# Fitting an antibody to elongation factor 1-beta

The target, elongation factor 1-beta from Methanomicrobiaceae, poses a problem of mixed chemistry. Its strands expose aliphatic side chains among carboxylates and lysines, beside an acidic loop and helix. A binder must cover nonpolar surface while compensating any charged group it strips of water.

Target sequence: MGDVAVIIKIMPTSPEVDLDALQALIKEKLPGTQDLVVEPIGFGLSSLKAAIVVPDAEGSTEEAEATLRGLEGVESAEIVSVTLT

Starting antibody Fv: VH: QVQLQQSGPRLVRPSQTLSLTCAISGDSITTNYHDWSWIRQSPSRGLEWLGRTLVYRRWYNDYAVSVKSRITVNPDTSRNQFTLQLNSVTPEDTALYYCARELDIPSSLYAYYIDYWGQGTLVTVSS VL: QSALTQPASVSGSPGQSITISCTGTSSDVGRLDDVNWYQQHPDKAPKVLLYEVSKRASGVSSRFSGSKSGNTASLTISGLQAEDQADYHCSSNGDNNRLVFGGGTKLTVL

Computed backbone of the complex, before any changes:
């Protein structure tokens, strides 16, 4: 049975958020995290893009998204893609 | 065999919306893990990826930062097509526009390549 | 943020081998095995030649091969033929999962 990788774009609450600490927190709360990339979005701002392996099952991608939205320092988390593992 | 057939107006006035349609044959727009994208080509900027739409239980989008505020890529499952809408165009948007199918690169979790391109539509933005 | 650099043109004679380079950074070409190559004849859409650095798309001659070292990918065409005269584009996803392209290389067969 398969897994999928959900790709989630994460916006920090402010430019002062410690992105290294946030990345560590994401890995702790979502152990399926395979990759975290800092994406410059212009004007001194950055976002994170996370690839998180979840089961290919109803609700799994939404649970990962909701977990990220609940983290301290996260303004938004939105799924932008789902890819094969 | 997959084919992507483009249609839409070739002349658009500044400040208006550029709209193009890509009809898919030999595949379904709802096939999991097949992503549907738009690319444009101009002499000054070369090939430029604009954005994609894809389905996994629901529809998702990802757009290039340079056009994010103006672009929408919409699926039409009943007609097996997808569209590009680019709002508030300027002469800088004059280009040859392609639709495309993207597939995952097996060795990378979120890397893609294009295996089929549409025939191209030259869109001129001019008064 | 990164632009992929290709030579503007290369040339070769029938039967020779030529190589086209595609140079990026450690954030794109050097990060993943995600370099792709597209062939574009005049007034035609591009078509995929290679993906994943070195894998040939269906129907592509074994005369086309690809490699990568550090931040530079290479397309090699052996046994050059007149029909190989075209524009060649490289692409990579880099660290932002969106495709970026090189400036393109015009290959002339003399």
């Amino acid at each position: 049975m398969g897994d999928v990788a959900v790709i989630i774009k994460i916006m920090p609450t402010s430019p002062e958020v410690d992105l290294d600490a946030l990345q560590a927190l994401i890995k702790e709360k979502l152990p399926g995290t395979q990759d975290l990339v800092v994406e410059p979005i212009g004007f001194g701002l950055s976002s994170l893009k996370a690839a998180i392996v979840v089961p290919d099952a109803e609700g799994s991608t939404e649970e990962a998204e909701a977990t990220l939205r609940g983290l301290e320092g996260v303004e938004s988390a939105e799924i932008v893609s789902v890819t094969l593992t | 065999q997959v084919q992507l057939q483009q249609s839409g107006p070739r002349l658009v006035r500044p400040s208006q919306t550029l709209s193009l349609t890509c009809a898919i044959s030999g595949d379904s727009i709802t096939t999991n893990y097949h992503d549907w994208s738009w690319i444009r080509q101009s002499p000054s900027r070369g090939l430029e990826w604009l954005g994609r739409t894809l389905v996994y239980r629901r529809w998702y989008n990802d757009y290039a930062v340079s056009v994010k505020s103006r672009i929408t890529v919409n699926p039409d499952t009943s007609r097996n097509q997808f569209t590009l809408q680019l709002n508030s165009v300027t002469p800088e948007d004059t280009a040859l526009y392609y639709c495309a199918r993207e597939l995952d690169i097996p060795s990378s979790l979120y890397a893609y390549y294009i295996d089929y391109w549409g025939q191209g539509t030259l869109v001129t933005v001019s008064s | 943020q990164s632009a992929l650099t290709q030579p503007a043109s290369v040339s070769g004679s029938p039967g020779q081998s030529i190589t086209i380079s595609c140079t990026g950074t450690s954030s794109d070409v050097g990060r993943l095995d995600d370099v792709n190559w597209y062939q574009q004849h005049p007034d035609k859409a591009p078509k995929v030649l290679l993906y994943e650095v070195s894998k040939r798309a269906s129907g592509v001659s074994s005369r086309f091969s690809g490699s990568k070292s550090g931040n530079t990918a290479s397309l090699t065409i052996s046994g050059l033929q007149a029909e190989d005269q075209a524009d060649y584009h490289c692409s990579s996803n880099g660290d932002n999962n969106r495709l970026v392209f090189g400036g393109g290389t015009k290959l002339t067969v003399l």

All structures and outcomes here are computed predictions, untested by experiment. Numbering runs sequentially along each chain; antibody residues are marked VH or VL, and unmarked residues are the target's. Each round is compared with the parent sequence, the best design so far.

## Round 1

The substitution is phenylalanine in place of VH Tyr110, and predicted binding improves. In CDR-H3, the tyrosine rests against target Ile7, Asp35 and Ala51 and hydrogen-bonds to Asp35. Phenylalanine gives up that bond but extends the packing to Val37, Lys49 and Ala50, suggesting that the ring settles better without its hydroxyl. It carries forward.

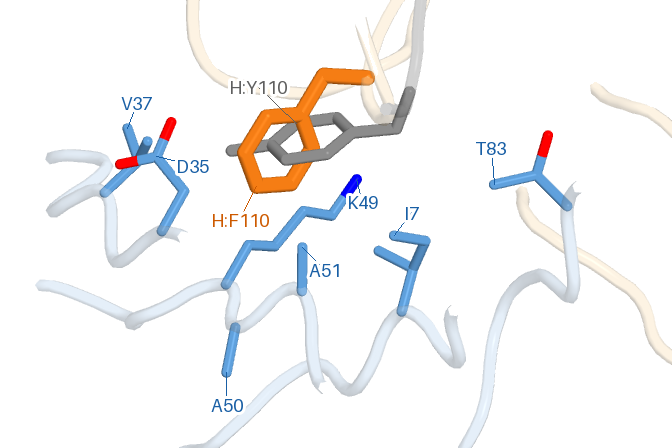
Phenylalanine (orange) replaces VH Tyr110 (gray), with target residues including Ile7, Asp35, Val37 and Lys49 in blue. Each close-up shows one of several predicted models, with close polar atoms joined by dashes; some don't hold up in repeat predictions, and the text doesn't count them.

## Round 2

With arginine in place of VL Gly30, the target is predicted to be engaged less well. This CDR-L1 glycine has no stable contact, and arginine only grazes target Val37. Meanwhile VH Leu109 leaves Ala5 and VL Asn96 loses its backbone hydrogen bond to Lys49, so the added bulk may shift the fit. The parent sequence stays.

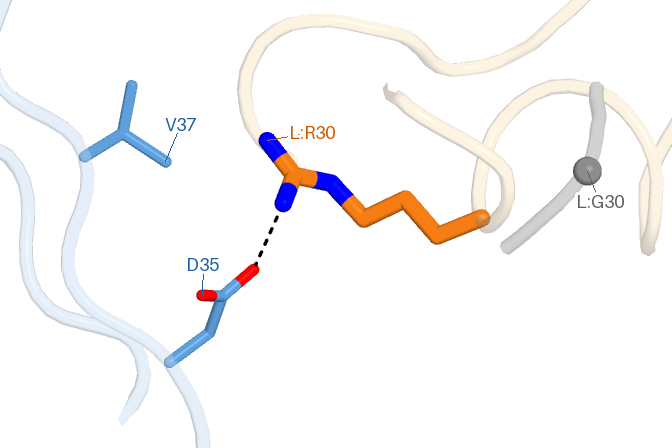
Arginine replaces VL Gly30 near target Asp35 and Val37, with the old binder laid onto the new pose.

## Round 3

Once alanine stands in place of VH Arg57 and phenylalanine in place of VH Tyr60, the modelled grip is far looser. In the parent sequence's CDR-H2, the arginine forms a salt bridge with target Asp56 and lies against Ala57 and Glu58, while the tyrosine covers Ile79 and Val82. The variant cannot be placed reliably, so the lost charge pair is only a plausible cause. Neither substitution is kept.

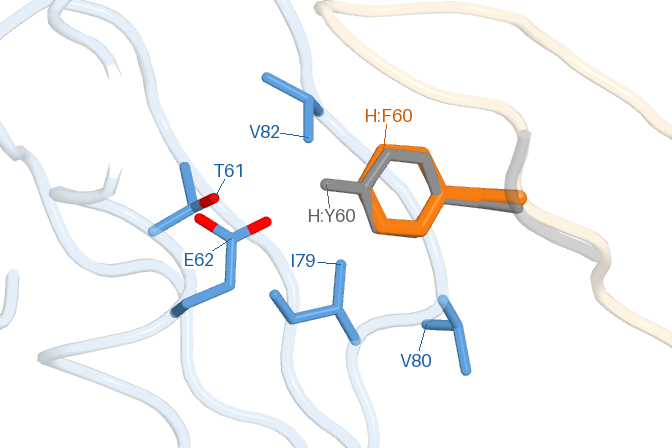
Phenylalanine replaces VH Tyr60, overlaid on the earlier pose near target Thr61, Ile79 and Val82.

## Round 4

Introduced together, lysine in place of VH Arg57 and glycine in place of VL Asp95 compromise predicted affinity. Lysine retains the salt bridge to target Asp56 and hydrogen-bonds to the Ala57 backbone, but loses arginine's packing on Ala57 and Glu58. Glycine surrenders most of aspartate's contact with Val37. Either loss of packing could be responsible, and both substitutions are dropped.

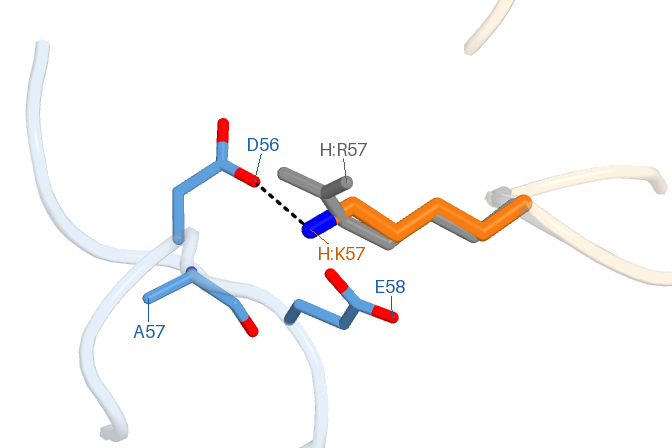
Lysine replaces VH Arg57 beside target Asp56, Ala57 and Glu58.

## Round 5

If leucine is put in place of VH Tyr56 and tryptophan in place of VH Asn61, predicted binding falls sharply. The tyrosine contacts target Val4, Asp56, Thr61 and Val82 and hydrogen-bonds to Asp56; the asparagine merely brushes Ile79 and Val80. Leucine cannot supply that bond, and tryptophan may crowd the strand, but no dependable structure emerges to test either idea. The parent sequence stands.

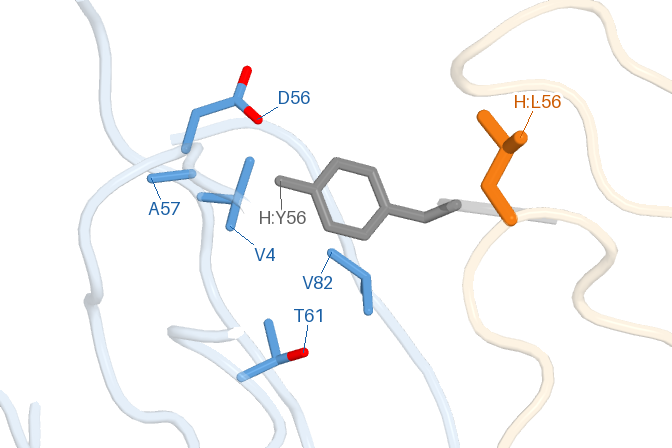
Leucine replaces VH Tyr56, overlaid on the earlier pose near target Val4, Asp56, Thr61 and Val82.

## Round 6

The substitutions are histidine in place of VH Arg58 and asparagine in place of VH Tyr60, and predicted binding is greatly weakened. Mostly neutral histidine is probably a poor stand-in for arginine's salt bridge to target Glu62, and asparagine offers Ile79 and Val82 less nonpolar surface than tyrosine. The variant's own contacts are uncertain, and it is set aside.

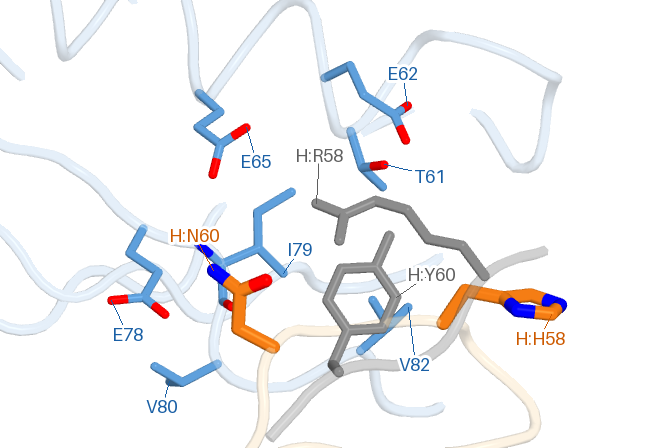
Histidine and asparagine replace VH Arg58 and VH Tyr60, overlaid on the earlier pose near target Glu62, Ile79 and Val82.

## Round 7

With isoleucine in place of both VH Phe110 and VL Asp95, computed engagement is worse. At VH 110, the ring's broad footprint shrinks to target Ile7 alone, while VL 95 moves its contact from Val37 to Glu39. Hydrophobicity without a flat ring seems insufficient at VH 110, although the effects are not separated. Neither isoleucine carries forward.

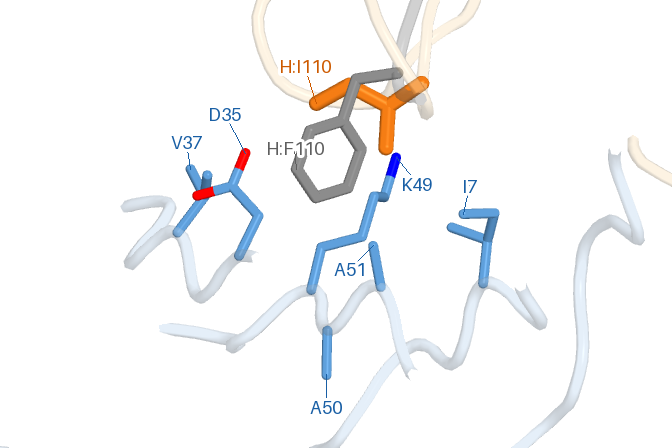
Isoleucine replaces VH Phe110, shown with target Ile7, Val37, Lys49 and Ala51.

## Round 8

Once glutamate stands in place of VH Asp104 and aspartate in place of VL Asn97, the antibody is expected to grip more tightly. Glutamate keeps the packing and hydrogen bond to target Thr83, though here it loses the bond to the Leu84 backbone. In CDR-L3, aspartate turns a hydrogen bond with Lys49 into a salt bridge, and VL Arg98 no longer sits near the like-charged Lys9. Better charge matching may contribute, and both substitutions join the parent sequence.

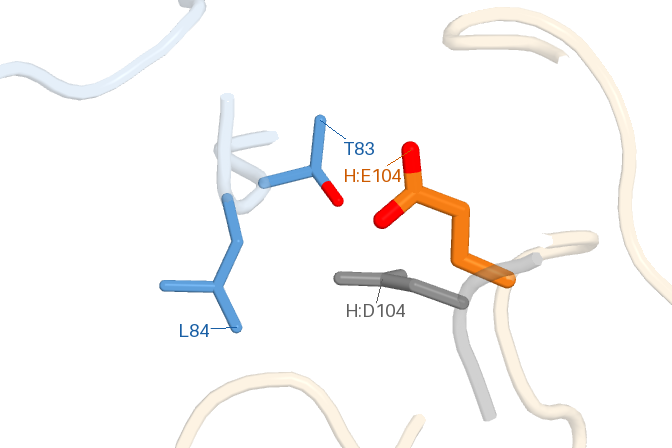
Glutamate replaces VH Asp104 beside target Thr83 and Leu84.

## Round 9

Introduced together, valine in place of VH Asp35 and aspartate in place of VH Glu104 lower predicted affinity. Valine loses a faint contact with target Ser81, the shorter acid at VH 104 scarcely reaches its former hydrogen-bond partner Thr83, and VH Leu54 comes off Ser81. The hold on this strand appears to loosen, so the parent sequence is retained.

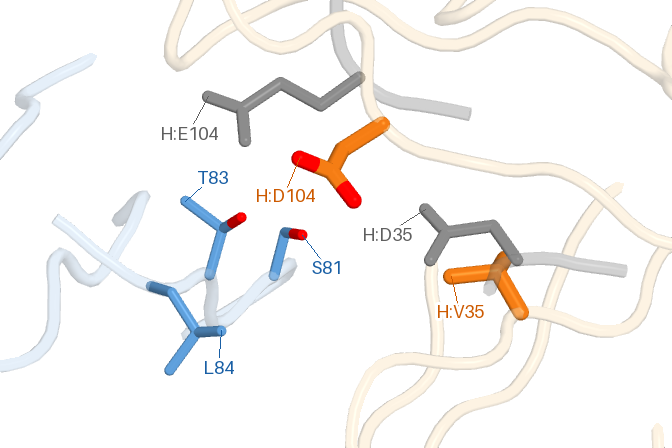
Valine and aspartate replace VH Asp35 and VH Glu104 near target Ser81, Thr83 and Leu84.

## Round 10

If arginine is put in place of VH Asn32, predicted binding stays about level. The CDR-H1 asparagine has no lasting contact, whereas arginine forms a salt bridge with target Asp56; elsewhere, VH Tyr60 loses its packing against Val82. The changes may cancel, or Asp56, already paired with VH Arg57, may have little more to offer. The substitution is not adopted.

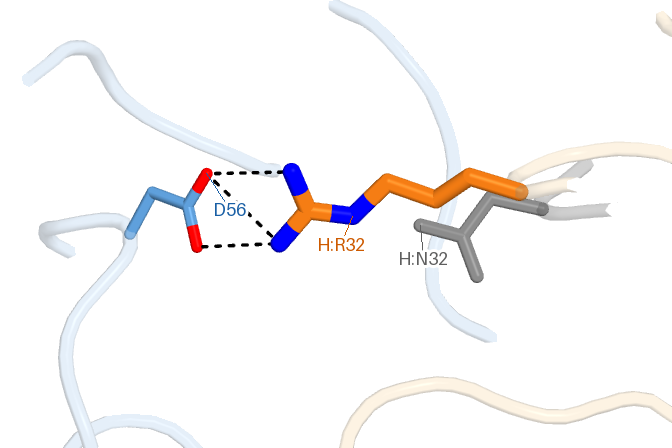
Arginine replaces VH Asn32 near target Asp56.

## Round 11

The substitutions are proline in place of VH Arg57 and asparagine in place of VH Arg58, and predicted binding is much weaker. They remove the charges that pair with target Asp56 and Glu62, and proline may also distort CDR-H2. With no trustworthy bound arrangement, these explanations remain inferences. Both arginines stay.

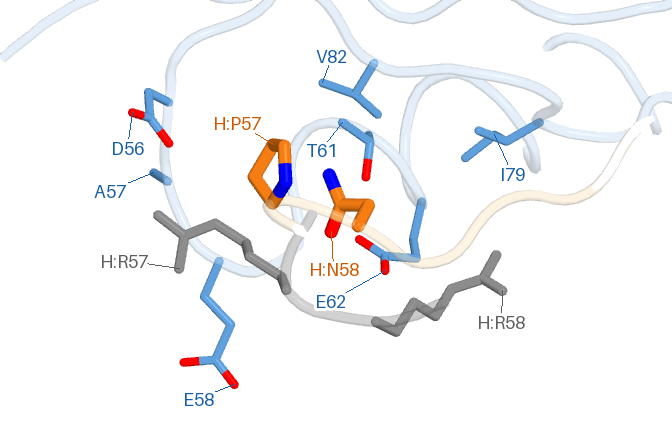
Proline and asparagine replace VH Arg57 and VH Arg58, overlaid on the earlier pose near target Asp56 and Glu62.

## Round 12

With tyrosine in place of VL Asn93 and glycine in place of VL Arg98, the target is predicted to be engaged far better. Neither old residue makes a steady contact, nor does the glycine. Tyrosine, however, hydrogen-bonds to target Glu39 and lies against Glu39 and Lys49. Nearby, VL Asp95 gains packing with Pro40 and VL Asn96 bonds to the Pro40 backbone. The ring may fill a gap while glycine lets CDR-L3 adjust; the pair shares the credit and carries forward.

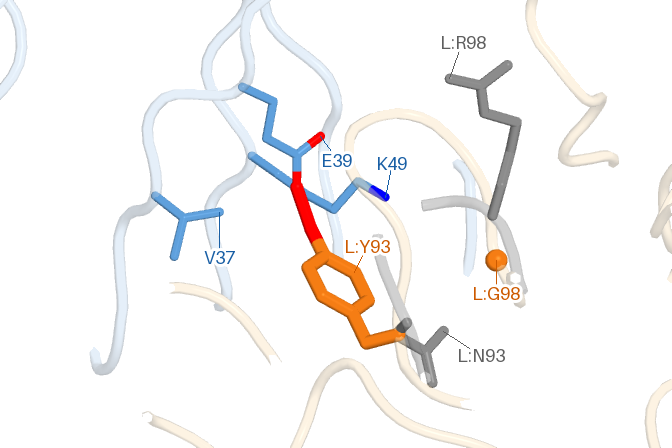
Tyrosine and glycine replace VL Asn93 and VL Arg98, shown with target Val37, Glu39 and Lys49.

## Round 13

Once tyrosine stands in place of VH Arg58 and arginine in place of VH Tyr60, the expected grip is far looser. In the parent sequence, arginine pairs with target Glu62, while tyrosine hydrogen-bonds to Thr61 and covers Ile79 and Val82. The swap preserves composition yet yields no reliable placement, suggesting that the location of charge and ring matters. It is discarded.

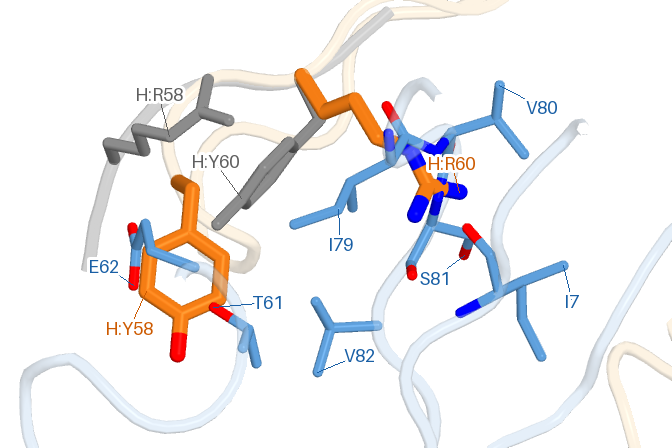
VH Arg58 and VH Tyr60 exchange side chains, overlaid on the earlier pose near target Glu62, Ile79 and Val82.

## Round 14

Introduced alone, asparagine in place of VH Phe110 compromises predicted affinity. The ring's packing across the target strands dwindles to a glancing contact with Lys49, and VL Asp95 leaves Pro40. A small polar amide apparently cannot cover this largely nonpolar patch. Phenylalanine remains.

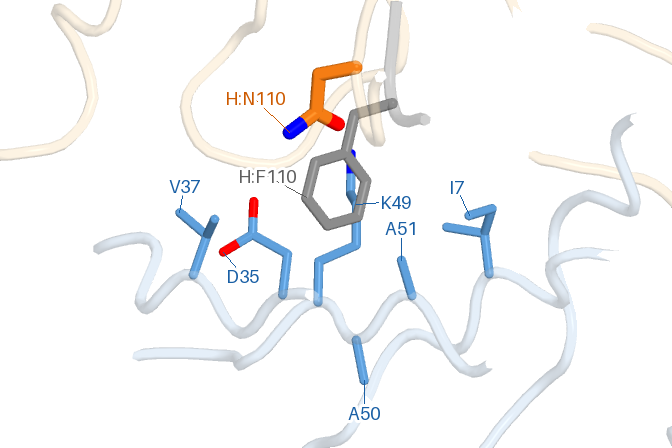
Asparagine replaces VH Phe110, shown with target Ile7, Val37, Lys49 and Ala51.

## Round 15

If phenylalanine is put in place of VH Tyr33 and asparagine in place of VL Tyr93, predicted binding goes down. Phenylalanine keeps the contacts with target Val82, Thr83 and Leu84 and adds Val4. Asparagine loses Glu39 and only skims Lys49, while VL Asp95 loses Pro40. The contacts point toward the VL change without proving it. Neither substitution is kept.

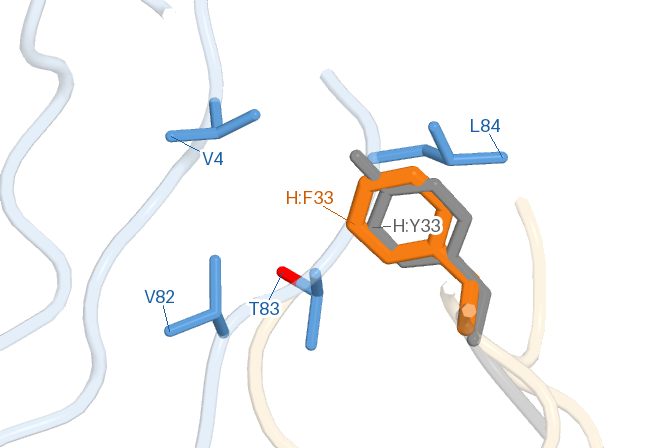
Phenylalanine replaces VH Tyr33 beside target Val4, Val82, Thr83 and Leu84.

## Round 16

The substitutions are leucine in place of VH Tyr33 and isoleucine in place of VH Arg57, and predicted binding is severely weakened. They remove the ring lying on target Val82, Thr83 and Leu84, and the guanidinium that binds the side chain and backbone of Asp56. Either loss could matter, but the variant's position is too uncertain to tell. The parent sequence is unchanged.

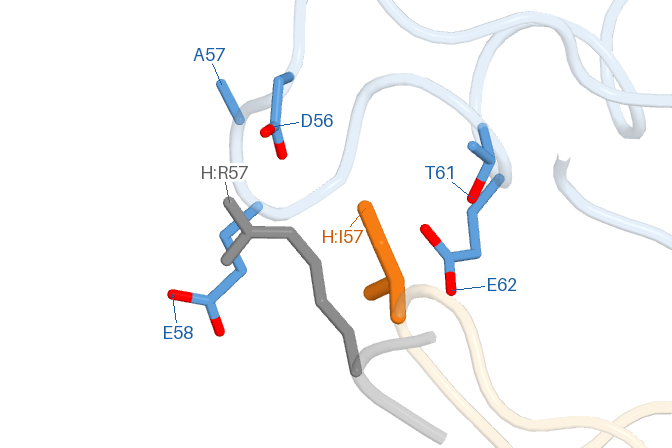
Isoleucine replaces VH Arg57, overlaid on the earlier pose near target Asp56, Ala57 and Glu58.

## What the target wants from a binder

The best design comes from round 12, with a confidently modelled interface and far better predicted binding than the start. It carries VH Phe110, VH Glu104, VL Tyr93, VL Asp97 and VL Gly98.

Final sequence: VH: QVQLQQSGPRLVRPSQTLSLTCAISGDSITTNYHDWSWIRQSPSRGLEWLGRTLVYRRWYNDYAVSVKSRITVNPDTSRNQFTLQLNSVTPEDTALYYCARELEIPSSLFAYYIDYWGQGTLVTVSS VL: QSALTQPASVSGSPGQSITISCTGTSSDVGRLDDVNWYQQHPDKAPKVLLYEVSKRASGVSSRFSGSKSGNTASLTISGLQAEDQADYHCSSYGDNDGLVFGGGTKLTVL

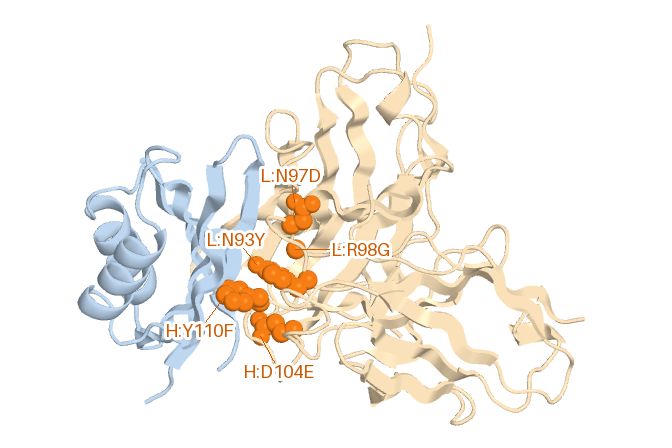
The final complex shows the target in pale blue, the antibody in pale orange and the substituted side chains as orange spheres.

The predictions favor a nonpolar aromatic ring at VH 110, over target Ile7, Val37 and Ala51. Phenylalanine outperforms both tyrosine and asparagine in single substitutions.

Evidence for the other key positions comes from pairs. Along the acidic loop and helix, the predictions favor keeping VH Arg57 opposite Asp56 and VH Arg58 opposite Glu62, with VH Tyr56 and VH Tyr60 supplying packing and hydrogen bonds. Around Thr83 and Leu84, they favor a ring at VH 33 and glutamate at VH 104.

In CDR-L3, they favor VL Tyr93 against Glu39 and Lys49, together with VL Gly98. VL Asp97 belongs to a favorable pair, although its salt bridge is not among the final contacts, and VL Asp95 ends near the like-charged Glu39, a possible remaining cost.

The predictions discourage shrinking the interface rings, removing or relocating the CDR-H2 arginines, and adding arginine at VL 30. They also give little reason to add another positive partner for Asp56 at VH 32.